Substitutions in an antibody Fv against tRNA 2-thiouridine synthesizing protein B

The starting design is an antibody Fv modelled against a largely helical face of tRNA 2-thiouridine synthesizing protein B from Tolumonas.

Target sequence: MLHVISSSPFAQTTLQNCLEFMQSDDQLVLVQDAVIATAVDKWSSILGNREVYVLHEDLQARALKAKVGKIITMEGYVDLVVTYGSPLCW

Starting design: VH: EVQLVESGGGLIQPGGSLRLSCVVSGFTVSRAFVSWIRQAPGKGLEWVSVIDPNGRTYYADSVKGRFTISRDSSQNTLYLQMNSLRAEDTAVYYCARSSSRYPAWGQGTLVTVSS VL: DIQMTQSPSPLSASVGDRVTITCQASQDVDNVVNWYQQKPGKAPKLLIHDASTLRAGVPSRFSGSGSGTDFTFTISSLQPEDIATYYCQQHLYYPYTFGGGTKVEIK

Modelled complex:
Amino acid sequence: MLHVISSSPFAQTTLQNCLEFMQSDDQLVLVQDAVIATAVDKWSSILGNREVYVLHEDLQARALKAKVGKIITMEGYVDLVVTYGSPLCW
Amino acid sequence: EVQLVESGGGLIQPGGSLRLSCVVSGFTVSRAFVSWIRQAPGKGLEWVSVIDPNGRTYYADSVKGRFTISRDSSQNTLYLQMNSLRAEDTAVYYCARSSSRYPAWGQGTLVTVSS
Amino acid sequence: DIQMTQSPSPLSASVGDRVTITCQASQDVDNVVNWYQQKPGKAPKLLIHDASTLRAGVPSRFSGSGSGTDFTFTISSLQPEDIATYYCQQHLYYPYTFGGGTKVEIK
Repeated sequence: MLHVISSSPFAQTTLQNCLEFMQSDDQLVLVQDAVIATAVDKWSSILGNREVYVLHEDLQARALKAKVGKIITMEGYVDLVVTYGSPLCW
Repeated sequence: EVQLVESGGGLIQPGGSLRLSCVVSGFTVSRAFVSWIRQAPGKGLEWVSVIDPNGRTYYADSVKGRFTISRDSSQNTLYLQMNSLRAEDTAVYYCARSSSRYPAWGQGTLVTVSS
Repeated sequence: DIQMTQSPSPLSASVGDRVTITCQASQDVDNVVNWYQQKPGKAPKLLIHDASTLRAGVPSRFSGSGSGTDFTFTISSLQPEDIATYYCQQHLYYPYTFGGGTKVEIK
């Protein structure tokens, strides 16, 4: 299953709730304000063992550099939706 | 099965116009990133243009202002309108799904710009 | 525009040789680089995406590595069917520029 998080983990609990809900085969994409989780030490540590995708455009718009996760573009996001189906958006 | 079939290539004089078509089957053109790439005879690949699912378009500097990418969702077809053609636009033009996991390319159509 | 400087061009090698092609980006493109194979009269075929990920069905003798600006494509043991021109492409920033190509020939 594909999970998409758009809210900052400093503003909402959605990322934490998603991490507790998701199965080991599930895929996680961080977009919009959620991309900050790949760039700060607290959340980078929590995410470090997971395969997490992070949208390049949203990092760039926020002047952030990911410490963890795999950079994808919107083309890469479309590929994930084709592979895993319609996402569960949090 | 995914297929992309280009057409509309041919011989045209400098300053002329030509419209290329790419009929797509196996995926919905308006839900994908679809692009034109060209290759001059004996030369390398050159990215030309893309249209994204939101209808935004992007162009290489060498064609900007002269070429227009568009699509028709009802015909599942991608287009390239080429105006003010120059000799350096002579190339095989490929249409492609721009995708890392699901790449697909047509076989190309030759455009020759010559007197 | 980001320039992709590819070397060597051309390249001659014997069957069984290890072949290495390099590609240098004019600015940081993270790992977002593709490698294509093109045989005469055919459309390019994607072999490797995101610097190191082999596309399904691509033989394991092909590999890629790199991040940032420096990228390497390797054929561990050249086969006769690997005669082709190879292109790198960055696909992080528009325009998605290609390298100039490396024609690989059997000597």

Numbering is sequential along each chain. Heavy-chain Phe33 rests on target Met74, Glu75 and Val78, while the CDR-H3 loop hydrogen-bonds to target Tyr53, Glu75, Asp79 and Thr83. The light-chain CDR-L3 loop lies against target His56 and Glu75, and light-chain Asp50 forms a salt bridge with target Lys70.

All structures and changes in binding here are computed, and none is confirmed by measurement. Each mutant is made from and compared with the parent, the best design so far.

1. Heavy-chain Phe33 covers target Met74, Glu75 and Val78, and heavy-chain Ser99 hydrogen-bonds to target Asp79. What follows from Phe33 to Leu with Ser99 to Asp? Result: A large predicted loss, with no reliable placement on the target. Leucine may cover too little surface, and aspartate may repel Asp79, but the effects cannot be separated.

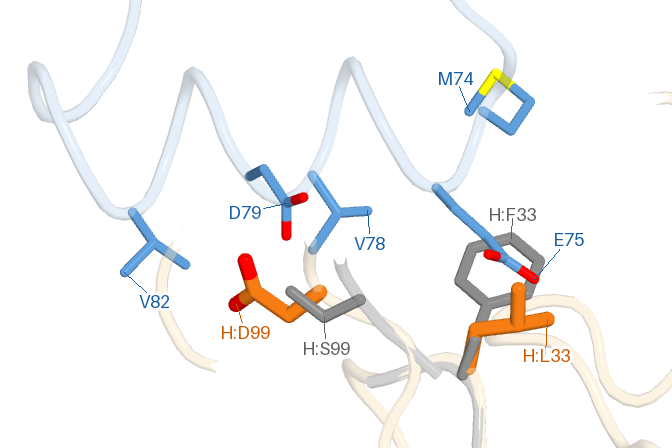
Heavy-chain Phe33 to Leu and Ser99 to Asp are overlaid on the parent's pose, with old side chains gray, new ones orange, and target Met74, Glu75, Val78 and Asp79 blue. Throughout, dashed lines are the polar contacts of just the one model drawn; the description keeps to bonds found in a majority of the models.

2. Light-chain Val32 only grazes target Ile71. What does Val32 to Leu do? Result: It is predicted to be neutral, and the parent stays. Leucine packs against Ile71, and heavy-chain Ser100 gains a hydrogen bond to target Asp79, so added contacts need not mean an advantage.

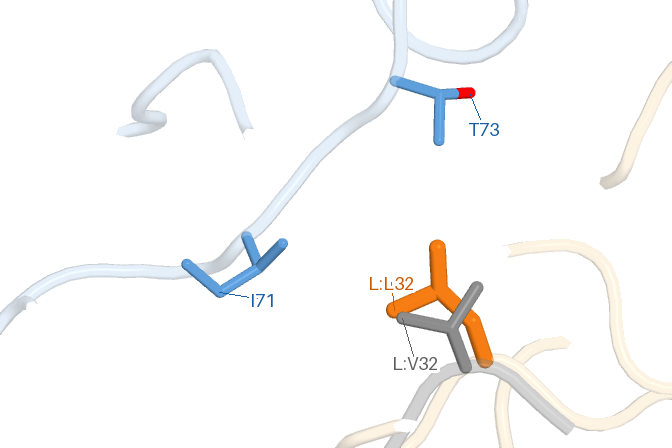
Light-chain Val32 to Leu, beside target Ile71 and Thr73.

3. Heavy-chain Phe33 sits on the patch around target Met74, and heavy-chain Ser100 makes a backbone hydrogen bond with target Asp79. How do Phe33 to Lys and Ser100 to Arg fare? Result: The mutant is predicted to bind far worse, and its position is uncertain. Despite the nearby acids, lysine probably suits the nonpolar patch poorly, and arginine may lack room.

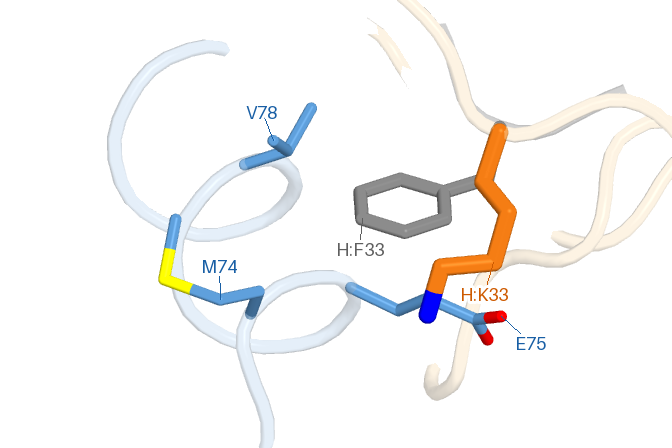
Heavy-chain Phe33 to Lys, overlaid on the parent's pose by target Met74, Glu75 and Val78.

4. What about heavy-chain Ser100 to Thr alone, at that same backbone bond with target Asp79? Result: It is predicted to be deleterious. The bond survives and light-chain His91 gains one to target Glu75, while heavy-chain Arg101 loses its bond to target Tyr53. Threonine's branch may shift the loop unfavorably.

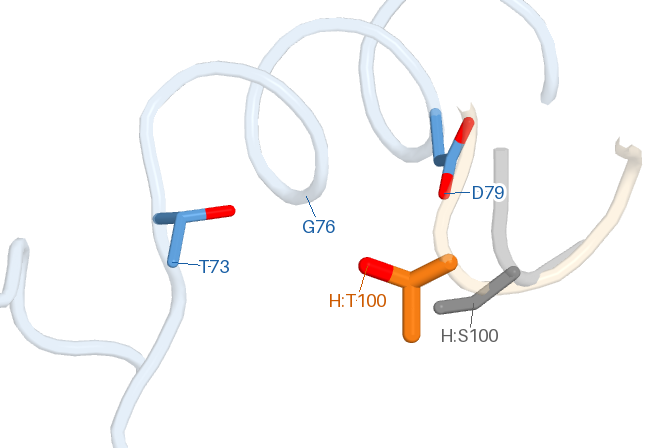
Heavy-chain Ser100 to Thr, near target Thr73, Gly76 and Asp79.

5. Light-chain Thr53 just brushes target Lys70. Does Thr53 to Ile matter? Result: Predicted binding is about the same, and the substitution is not kept. Isoleucine makes no lasting contact, suggesting a peripheral position.

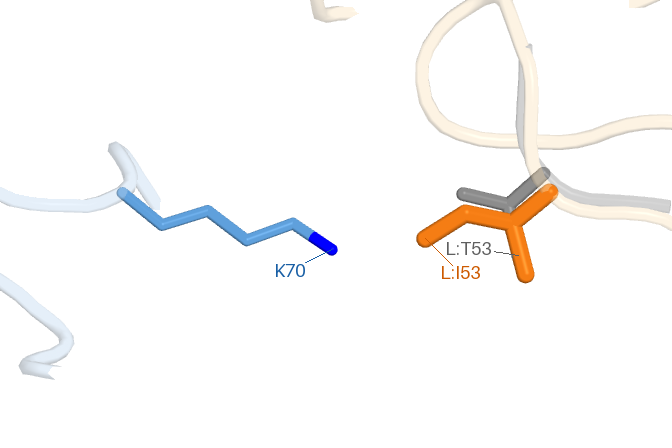
Light-chain Thr53 to Ile, with target Lys70.

6. Heavy-chain Ser98 hydrogen-bonds to target Glu75, light-chain Leu92 lies against target His56, and light-chain Tyr94 skims Glu75. What happens with Ser98 to Asn, Leu92 to Tyr and Tyr94 to His? Result: The mutant greatly underperforms in silico. No dependable complex emerges; the two enlarged side chains may crowd the interface.

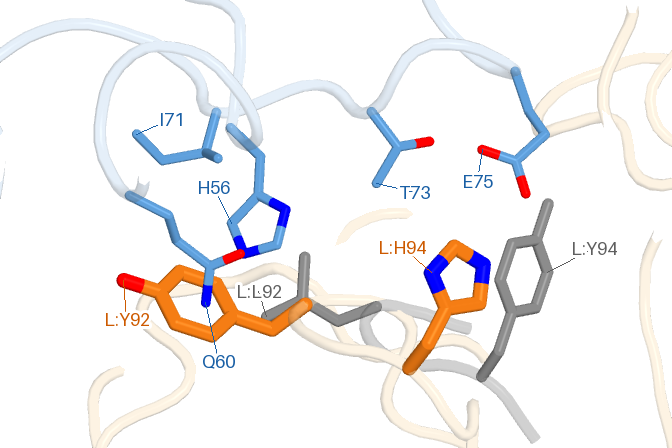
Light-chain Leu92 to Tyr and Tyr94 to His, near target His56, Gln60 and Glu75.

7. Light-chain Leu92 meets target His56, while light-chain Tyr94 grazes target Glu75 and light-chain Tyr96 packs against it. What of Leu92 to Arg, Tyr94 to Asp and Tyr96 to Leu? Result: The trio is predicted to be strongly deleterious, leaving no trustworthy pose. Repulsion between aspartate and Glu75 is one possible cause, and lost packing is another.

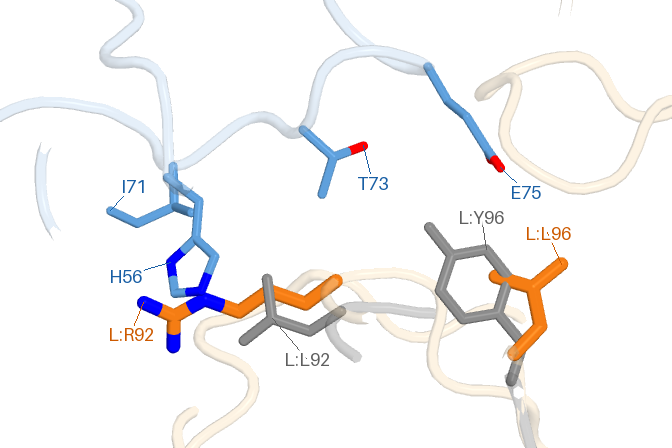
Light-chain Leu92 to Arg and Tyr96 to Leu, overlaid on the parent's pose by target His56 and Glu75.

8. Light-chain Asn31 has no steady partner, light-chain Val32 grazes target Ile71, and light-chain Tyr96 leans on target Glu75. How do Asn31 to Asp, Val32 to Leu and Tyr96 to Arg fare? Result: A predicted gain makes this the parent. Asp31 forms a salt bridge with target Lys70, Arg96 forms another with Glu75, and Leu32 packs against Ile71. Heavy-chain Ser98 loses its Glu75 bond, and heavy-chain Tyr102 its packing on target Asp79. Since Leu32 alone is neutral, the matched charges likely contribute, though neither is isolated.

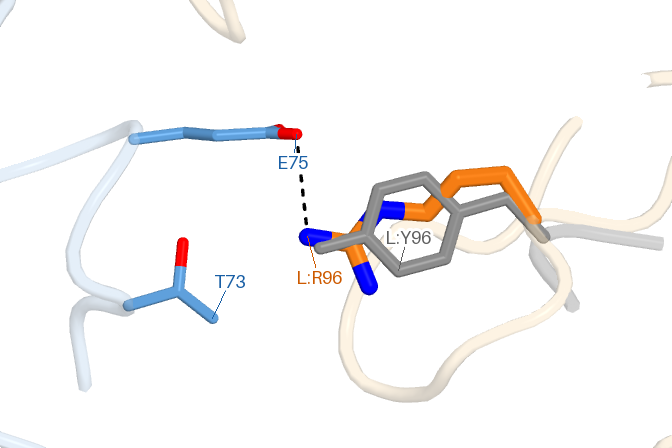
Light-chain Tyr96 to Arg, beside target Thr73 and Glu75.

9. Neither heavy-chain Asn54 nor light-chain Thr53 consistently touches the target. What do Asn54 to Asp and Thr53 to Ile bring? Result: The pair is predicted to be neutral and is dropped. Neither new residue engages the target, and light-chain Tyr94 loses a hydrogen bond to target Glu75 without apparent cost.

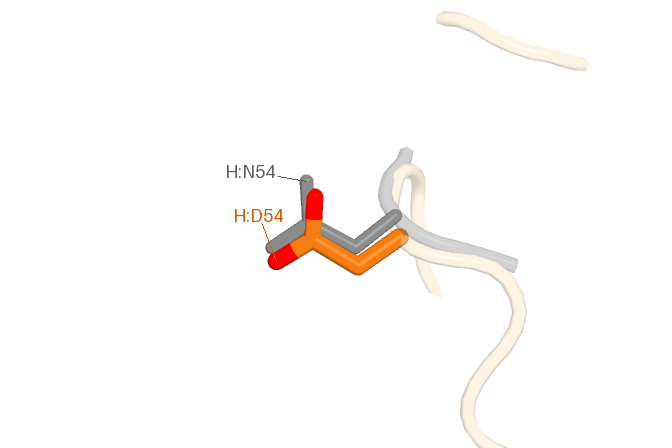
Heavy-chain Asn54 to Asp, with no target residue close enough to draw.

10. Light-chain Asp30 rests on target Ile71, and light-chain Asp31 pairs with target Lys70. What follows from Asp30 to Gly and Asp31 to His? Result: The mutant is predicted to bind worse. Both positions disengage, and light-chain Asp50 also lets go of Lys70, suggesting that Asp31 and Asp50 hold this lysine together.

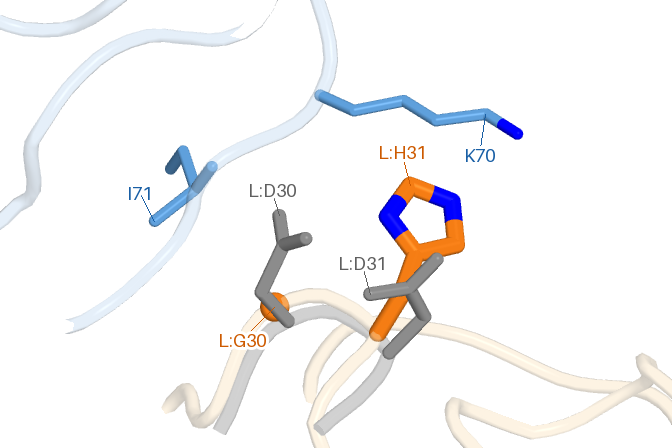
Light-chain Asp30 to Gly and Asp31 to His, by target Lys70 and Ile71.

11. Heavy-chain Ser100 now has backbone and side-chain bonds with target Asp79, while light-chain Asp31 bridges to target Lys70. What about Ser100 to Gly with Asp31 to Asn? Result: The predicted loss is large. Glycine keeps only the backbone bond, asparagine scarcely reaches Lys70, and light-chain Asp50 loses its bridge. Missing charge and a looser loop may both contribute.

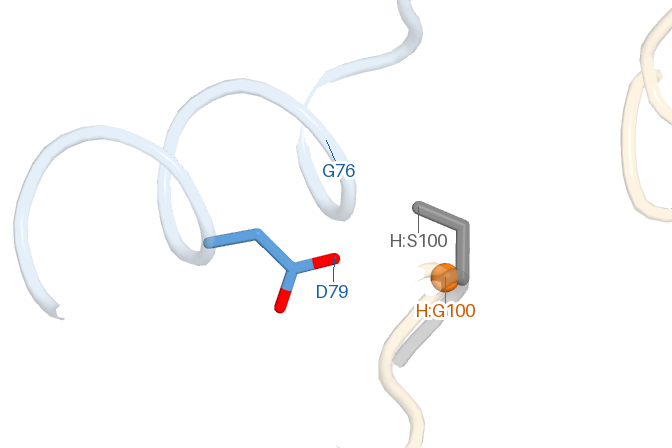
Heavy-chain Ser100 to Gly, near target Gly76 and Asp79.

12. Heavy-chain Asp52 lacks a stable target contact, and light-chain Asp30 lies against target Ile71. How do Asp52 to Ser and Asp30 to His fare? Result: The mutant outperforms in silico and becomes the parent. His30 packs against Ile71, Ser52 stays unengaged, and heavy-chain Ser100 loses its side-chain bond to target Asp79. These contacts do not explain the gain.

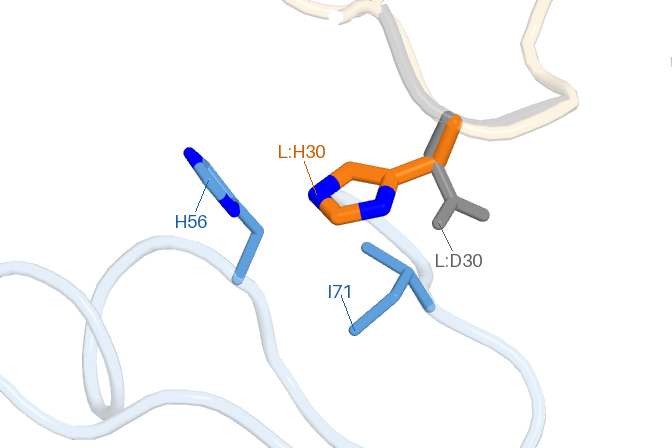
Light-chain Asp30 to His, beside target His56 and Ile71.

13. Heavy-chain Phe33 spans target Met74, Glu75 and Val78, and light-chain Asp31 holds target Lys70. What happens with Phe33 to His and Asp31 to Gln? Result: Binding is predicted to be far worse. Histidine misses Val78, glutamine only brushes target Lys70 and Ile71, and light-chain Asp50 releases Lys70. A smaller, more polar ring and a missing charge probably weaken separate anchors.

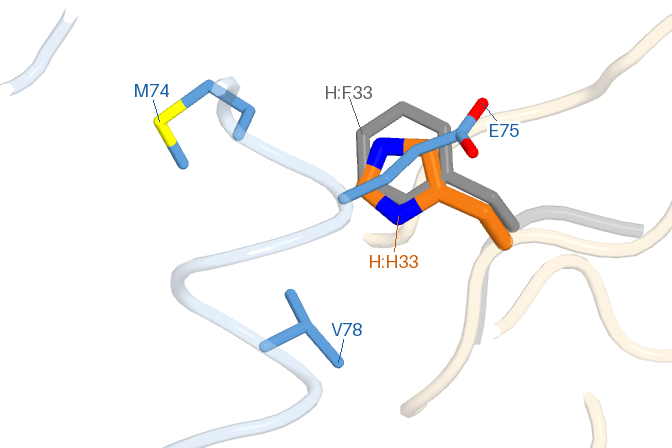
Heavy-chain Phe33 to His, with target Met74, Glu75 and Val78.

14. Heavy-chain Tyr102 packs against target Asp79 and hydrogen-bonds to target Thr83, while light-chain Leu32 meets target Ile71. What of Tyr102 to Ser with Leu32 to Trp? Result: A large predicted loss follows, without a credible binding pose. Serine may be too short and tryptophan too bulky.

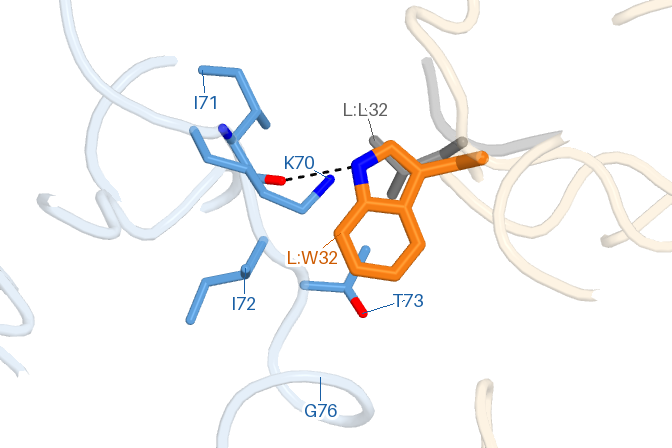
Light-chain Leu32 to Trp, among target Lys70, Ile71 and Thr73.

15. Heavy-chain Arg101 hydrogen-bonds to target Tyr53 and has a backbone bond with target Asp79. What does Arg101 to Leu do? Result: It is predicted to be beneficial and joins the parent. Leucine keeps the backbone bond and packs against Asp79. Compact nonpolar packing seems to be worth more here than the flexible arginine's bond to Tyr53.

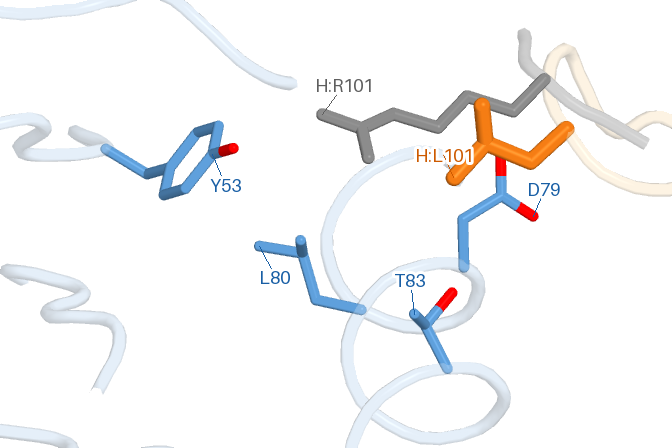
Heavy-chain Arg101 to Leu, among target Tyr53, Asp79, Leu80 and Thr83.

16. Heavy-chain Tyr102 lies across target Asp79 and Val82 and hydrogen-bonds to target Thr83. How does Tyr102 to Arg fare? Result: The mutant underperforms in silico. Arginine retains only the Val82 contact and forms no salt bridge with Asp79, so this site appears to prefer tyrosine's ring and hydroxyl.

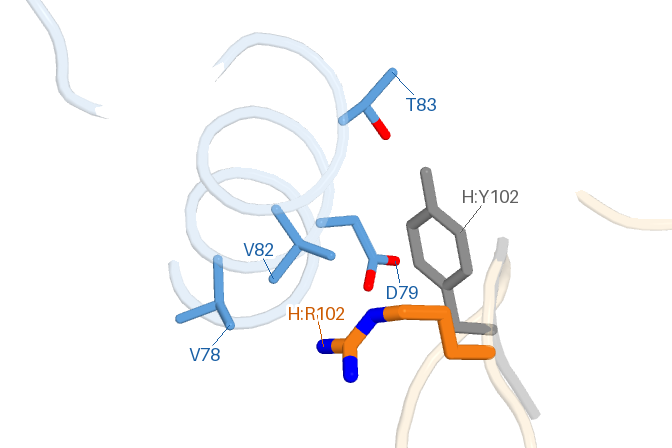
Heavy-chain Tyr102 to Arg, near target Val78, Asp79, Val82 and Thr83.

17. Heavy-chain Ser99 bonds to target Asp79, and light-chain Leu92 rests on target His56. What do Ser99 to Gly and Leu92 to Ile bring? Result: A predicted loss. Isoleucine still meets His56, but glycine only skims target Glu75 and Asp79, and light-chain Leu32 slips off target Ile71. The missing hydroxyl or the altered packing could be responsible.

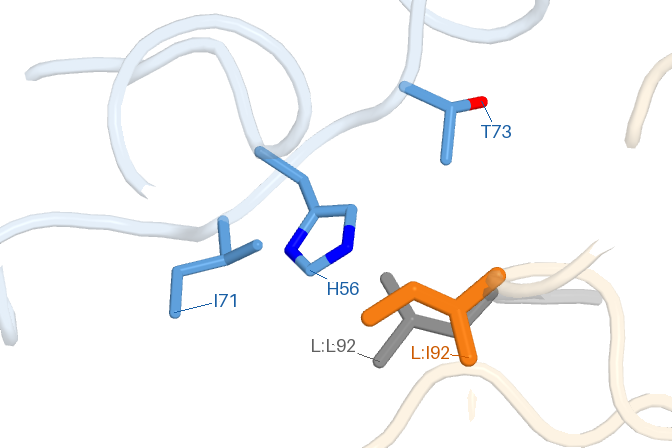
Light-chain Leu92 to Ile, by target His56, Ile71 and Thr73.

18. Heavy-chain Tyr102 contacts target Asp79, Val82 and Thr83, light-chain His30 touches target Ile71, and light-chain Val33 has no steady target partner. What follows from Tyr102 to Arg, His30 to Asp and Val33 to Ala? Result: The mutant is predicted to bind worse. Arg102 keeps only Val82, Asp30 still meets Ile71, and Ala33 remains unengaged. Arg102, unfavorable alone, could account for the loss.

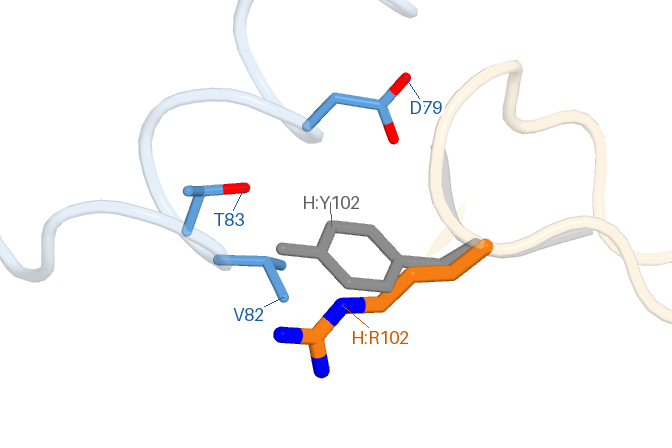
Heavy-chain Tyr102 to Arg, beside target Asp79, Val82 and Thr83.

The best design is mutant 15, which has a confidently modelled interface and is predicted to bind far better than the start. It carries heavy-chain Asp52 to Ser and Arg101 to Leu, with light-chain Asp30 to His, Asn31 to Asp, Val32 to Leu and Tyr96 to Arg.

Final design: VH: EVQLVESGGGLIQPGGSLRLSCVVSGFTVSRAFVSWIRQAPGKGLEWVSVISPNGRTYYADSVKGRFTISRDSSQNTLYLQMNSLRAEDTAVYYCARSSSLYPAWGQGTLVTVSS VL: DIQMTQSPSPLSASVGDRVTITCQASQDVHDLVNWYQQKPGKAPKLLIHDASTLRAGVPSRFSGSGSGTDFTFTISSLQPEDIATYYCQQHLYYPRTFGGGTKVEIK

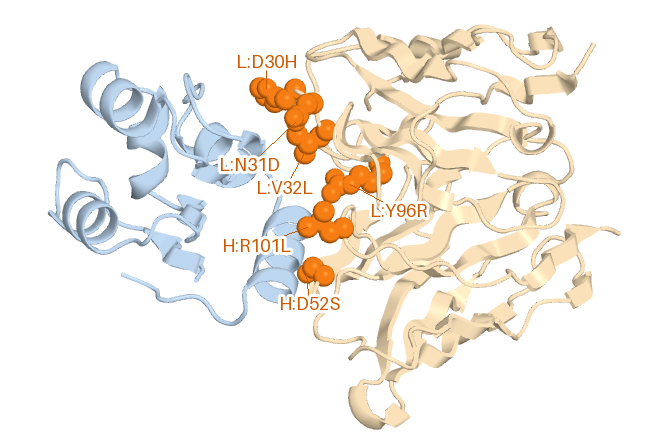
The final complex, with the target pale blue, the binder pale orange and side chains that differ from the start as orange spheres.

Against this target, the predictions favor well-placed complementary charges: light-chain Asp31 and Asp50 at target Lys70, and light-chain Arg96 at target Glu75. They favor aromatic rings at heavy-chain 33, over target Met74 and Val78, and at heavy-chain 102, where tyrosine reaches target Val82 and Thr83. Around target Asp79 they prefer small serines at heavy-chain 99 and 100, followed by leucine at 101. Light-chain His30 and Leu32 cover target Ile71, while light-chain Leu92 and Tyr93 cover target His56.

Single substitutions argue against threonine at heavy-chain 100 and arginine at heavy-chain 102. Combined ones suggest, less certainly, avoiding an uncharged light-chain 31, a smaller or polar heavy-chain 33, glycine at heavy-chain 99 or 100, and acids facing target Glu75 or Asp79.